An arginine on a β-strand of small ribosomal subunit protein bS6, from Clostridia, was the hub of this binding site, touched by five residues of an 81-residue minibinder. All structures and binding effects described here came from computation, not experiment.

Target sequence: MNKYELCVVLSAKLDDEERAAAIEKIKGFITRYNGTVVEPIEEWGKKRLAYEIQHMKEAYYYFIPFTGDANTPNELEDQVRIMEPVIRYLVVKPEEETAKTKKHEPAAEAVAE

Starting binder: GKKYEVEIPLKKPKKEVSRRELRRIAFVAAAGGNEEAFKNLSEEVKEIQKKAKRIELLELKEGEDKDEYKARIILEVEEED

That arginine was the target's Arg88. The binder's first helix lay across the target's sheet, setting Phe27 among target residues including Val9, Tyr61, Phe63 and Leu90, while its second strand paired with the backbone of target Tyr89. Each mutant was compared with the parent sequence, meaning the best design up to that point.

The first mutant changed alanine 52 to valine, in a binder loop whose backbone hydrogen-bonded to target Arg88. The parent sequence was predicted to remain the better binder. Val52 kept the bond and added packing against Arg88, but binder Lys50 lost its contacts, suggesting that the branched side chain disturbed the local fit.

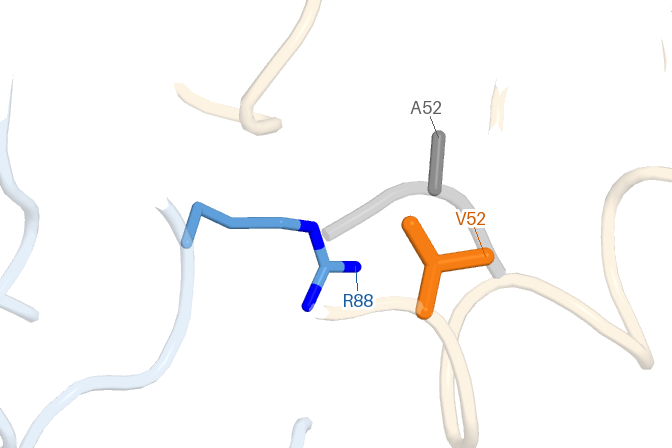
Alanine 52 to valine beside target Arg88, with the old side chain gray, the new one orange and the target blue. Here and below, any dashes link polar atoms that lie close in one sampled model; a bond that most other predictions lack is treated as absent in the text.

Lysine 50 to valine altered a residue of the binder's third helix that rested against target Tyr51 and bonded through its backbone to Arg88. The replacement seemed inconsequential for predicted binding and was not kept. Valine preserved both interactions, so neither appeared to require lysine's length or charge.

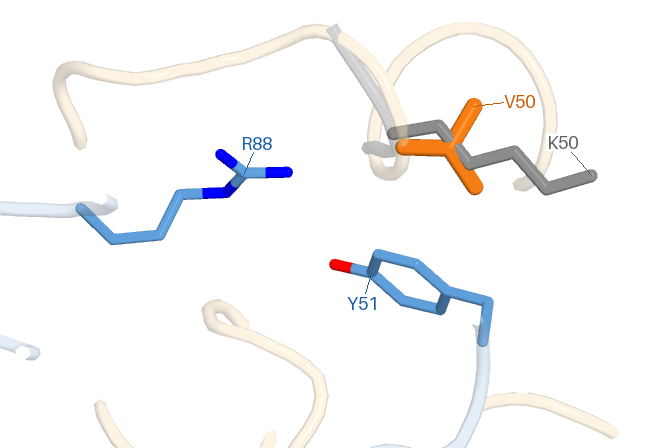
Lysine 50 to valine, with target Tyr51 and Arg88.

Lysine 50 to glutamate reversed the charge at the same contact with target Tyr51 and Arg88. Computed binding strength was about level with that of the parent sequence, which was retained. Glu50 only grazed target Glu52 and Arg88, implying that the original contacts here contributed little.

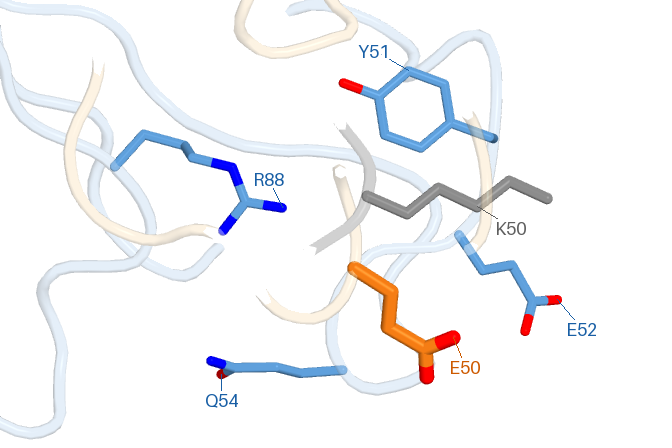
Lysine 50 to glutamate, with target Tyr51, Glu52, Gln54 and Arg88.

Valine 45 to threonine, also in the third helix, changed a residue with no lasting target contact. It made predicted binding stronger and entered the parent sequence. Threonine, which has a hydroxyl in place of one of valine's methyl groups, made no lasting contact either, so the interface did not explain the gain.

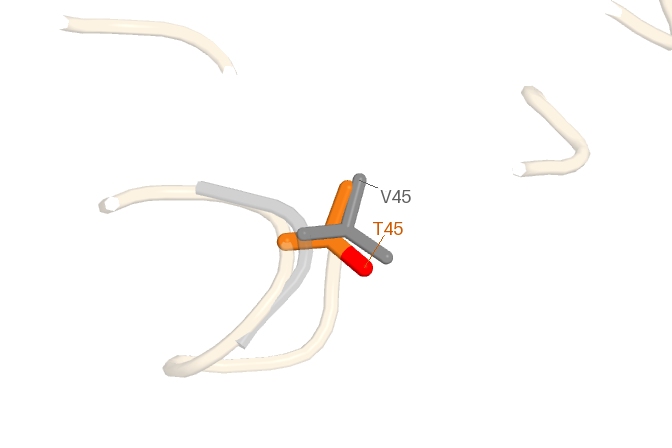
Valine 45 to threonine, with no target residue near enough to draw.

Isoleucine 55 to leucine fell in the binder's second strand, where isoleucine lay against target Arg88 and Leu90 and shared a backbone hydrogen bond with Tyr89. With leucine, the modelled binder appeared to bind more tightly, and the replacement was carried forward with Thr45. Leu55 kept those contacts, while packing appeared between binder Phe27 and target Arg88, and between binder Arg54 and target Glu77. Moving the side chain's branch one carbon outward may have let the surfaces settle together.

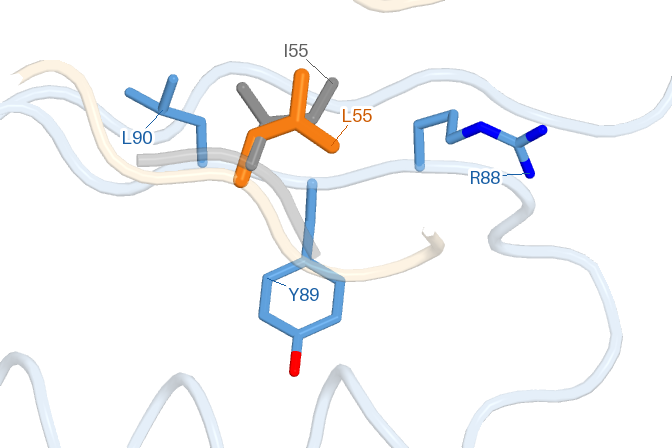
Isoleucine 55 to leucine, with target Arg88, Tyr89 and Leu90.

Isoleucine 25 to glutamine changed a first-helix residue that, in this parent sequence, leaned on target Trp44. The parent was expected to be the better binder. Gln25 scarcely reached the tryptophan, and a polar amide probably made a poorer partner for its ring than a hydrocarbon did.

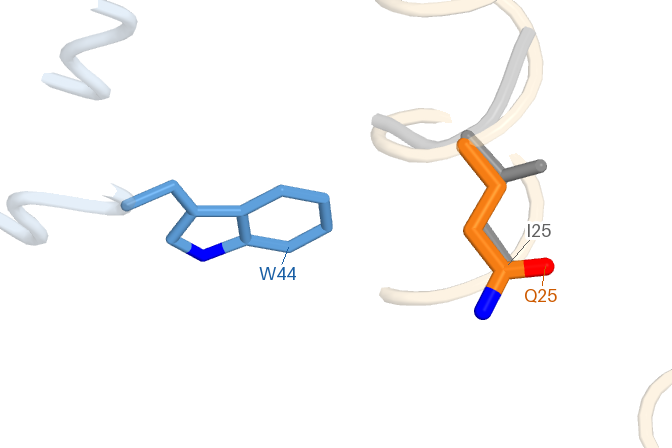
Isoleucine 25 to glutamine, with target Trp44.

Glycine 33 to alanine added a methyl group to the loop after the first helix, where the backbone hydrogen-bonded to target Tyr61. This seemed highly unfavorable to predicted binding. Ala33 touched target Lys47 and Tyr61 but lacked the hydrogen bond. Glycine adopts backbone angles that strain other residues, and the loop may have depended on them.

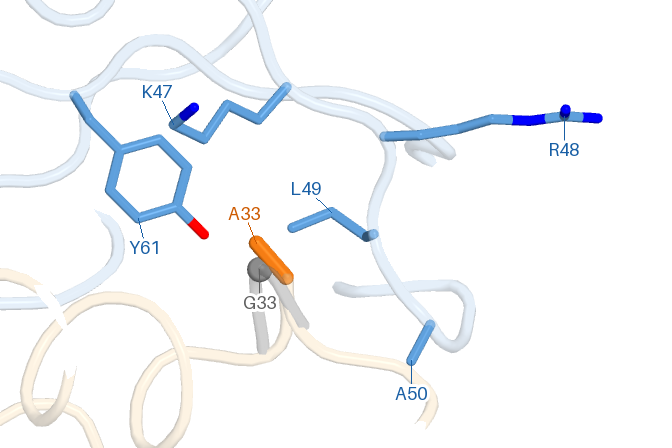
Glycine 33 to alanine, with target Lys47, Ala50 and Tyr61 among its neighbors.

Lysine 53 to histidine altered a well-connected strand residue. The lysine hydrogen-bonded to the backbones of target Arg81 and Val86, lay against both as well as Ile87 and Tyr89, and paired its own backbone with Tyr89. Predicted binding strength seemed level with that of the parent sequence, which stood. Histidine kept the bonds to Val86 and Tyr89 and most of the packing, apparently an adequate substitute.

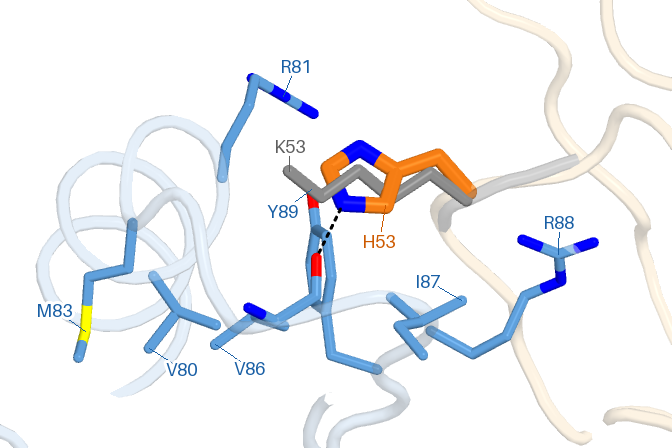
Lysine 53 to histidine, with target Arg81, Val86, Ile87 and Tyr89.

Serine 18 to lysine placed a charge at a loop position lacking any stable target contact. It made computed binding no different and was set aside. Lys18 found no steady partner, and a salt bridge between binder Arg19 and target Glu95 disappeared at little apparent cost.

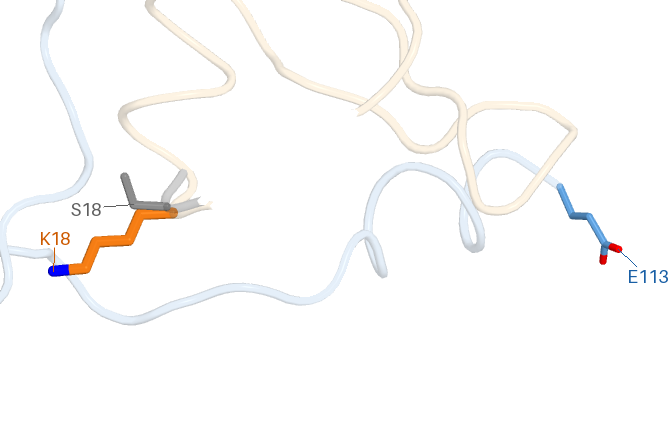
Serine 18 to lysine, with target Glu113.

Lysine 53 to serine shortened the side chain that reached target Arg81, Val86, Ile87 and Tyr89. The modelled binder appeared to bind about as tightly, and the parent sequence was unchanged. Ser53 retained only the backbone bond to Tyr89. Lysine, histidine and serine all shared that bond, suggesting that strand pairing mattered more here than the many side-chain contacts.

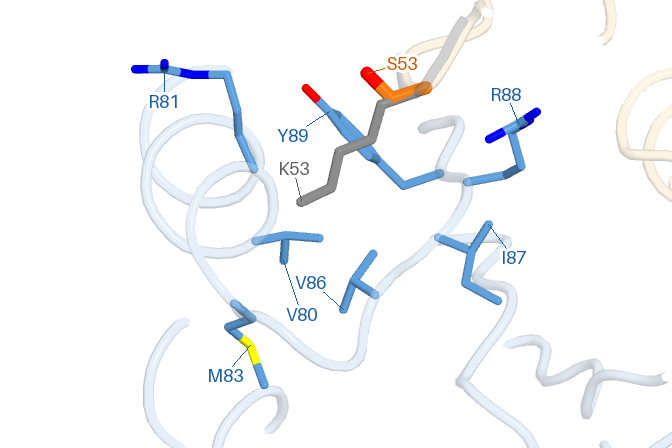
Lysine 53 to serine, with target Arg81, Val86, Ile87 and Tyr89.

Arginine 24 to tryptophan replaced a first-helix residue that formed a salt bridge with target Glu5 and lay against Glu42, Trp44 and Phe63. The parent sequence was predicted to be by far the better binder. Trp24 touched the same residues but offered Glu5 a hydrogen bond in place of the salt bridge, and binder Leu57 lost contact with target Leu90. A patch with two glutamates probably suited a flexible cation better than a rigid, neutral ring.

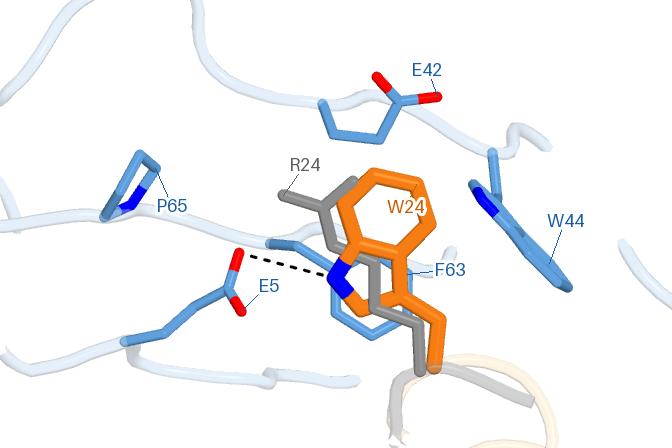
Arginine 24 to tryptophan, with target Glu5, Glu42, Trp44 and Phe63.

Alanine 31 to leucine enlarged a residue at the end of the first helix that touched target Arg88 and bonded through its backbone to Tyr61. The replacement seemed very unfavorable to computed binding. Leu31 reached target Val9 but lost the Tyr61 bond, and binder Phe27 parted from target Val8 and Arg88. The extra bulk may have wedged the helix off the sheet.

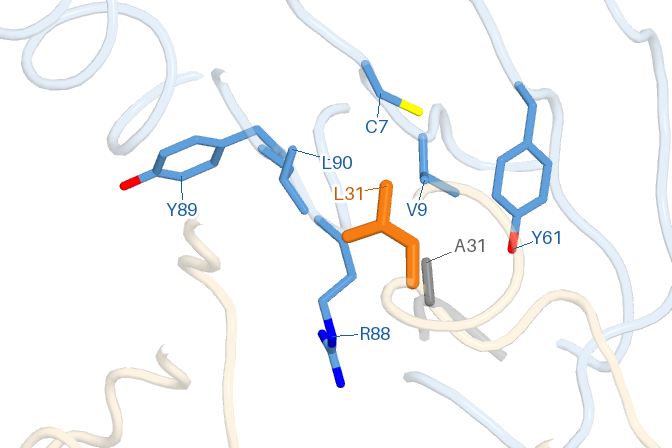
Alanine 31 to leucine, with target Val9, Tyr61 and Arg88.

Alanine 30 to phenylalanine put a ring on the preceding helix position, which only brushed target Tyr51. Predicted binding strength was far lower than for the parent sequence. Phe30 also merely brushed Tyr51, and the small contact changes elsewhere did not explain so large a loss.

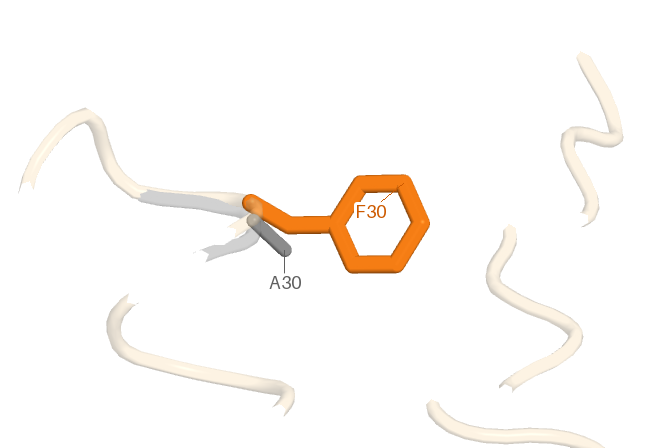
Alanine 30 to phenylalanine, with no target residue near enough to draw.

Glycine 32 to alanine changed a loop residue that shared a backbone hydrogen bond with target Ala50. It made modelled binding much weaker. That bond survived, but binder Ala31 and Gly33 both lost theirs to target Tyr61, and binder Phe27 left target Arg88. As at position 33, one methyl group may have been enough to distort the turn.

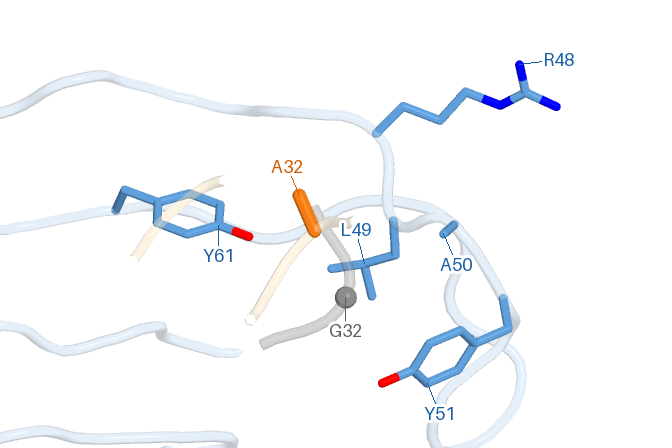
Glycine 32 to alanine, with target Ala50, Tyr51 and Tyr61.

Arginine 54 to glutamate reversed the charge of a strand residue that formed a salt bridge with target Glu77 and rested on Tyr89. The binder was predicted to bind far less tightly. The mutant could not be placed reliably on the target, leaving its contacts unknown, though repulsion between the two glutamates was a plausible cause.

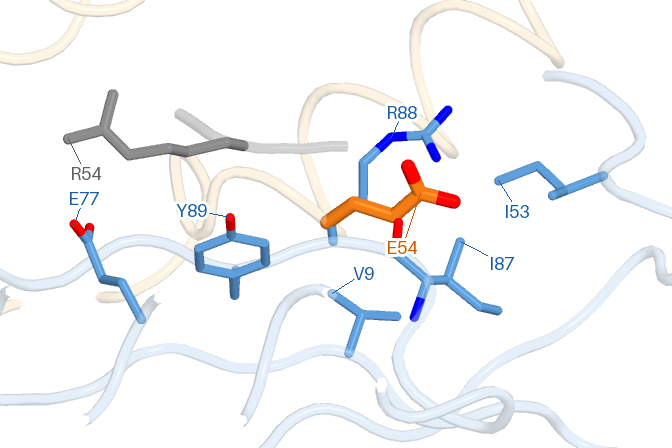
Arginine 54 to glutamate, overlaid on the parent's pose, with target Glu77, Arg88 and Tyr89.

Phenylalanine 38 to valine trimmed a second-helix residue that covered target Ala50 and Tyr51. The parent sequence was expected to outperform this mutant. Val38 still touched both, but binder Val28 lost target Lys47 and binder Ala31 lost its bond to target Tyr61. The larger ring probably filled the space better and supported the neighboring contacts.

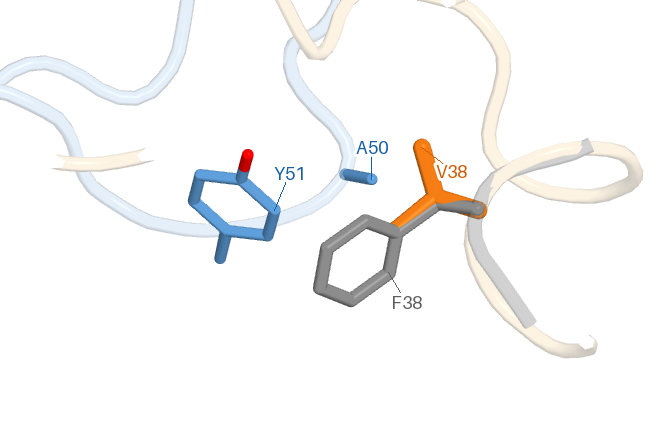
Phenylalanine 38 to valine, with target Ala50 and Tyr51.

Alanine 52 to methionine put a long, unbranched side chain on the loop residue whose backbone bonded to target Arg88. It seemed strongly unfavorable to predicted binding. Like valine, methionine added packing against Arg88 while binder Lys50 lost its bond there. Binder Phe27 also left Arg88, and binder Ala31 lost its bond to target Tyr61. Both replacements thus pointed to a shortage of room.

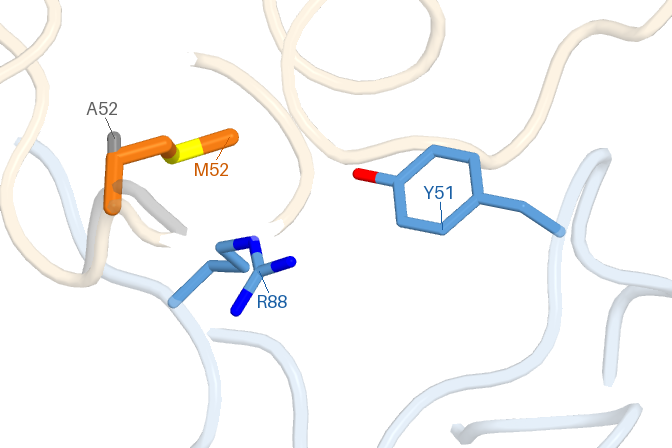
Alanine 52 to methionine, with target Tyr51 and Arg88.

The best design overall carried valine 45 to threonine and isoleucine 55 to leucine. It was predicted to bind far better than the starting binder, with a confidently modelled interface.

Final binder: GKKYEVEIPLKKPKKEVSRRELRRIAFVAAAGGNEEAFKNLSEETKEIQKKAKRLELLELKEGEDKDEYKARIILEVEEED

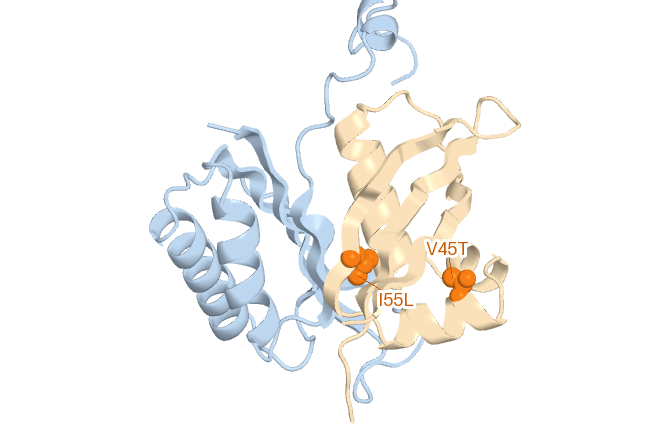
The final complex, with the target pale blue, the binder pale orange, and binder Thr45 and Leu55 as orange spheres.

Against this target, the predictions favored a hydrophobic helix face on the sheet, beside a strand paired with target Tyr89. Binder Phe27 and Val28, neither of which was varied, sat at the center, with hydrophobic Ile25 preferred against target Trp44 and aromatic Phe38 against target Ala50 and Tyr51. Leucine was favored over isoleucine at binder position 55, and threonine over valine at 45 for reasons the contacts did not reveal. Arginines at binder positions 24 and 54 complemented target Glu5 and Glu77, whereas positions 18, 50 and 53 tolerated every replacement tried. The predictions argued most strongly against giving up either arginine and against enlarging binder Ala30, Ala31, Gly32, Gly33 or Ala52, even where a bigger side chain added contacts of its own.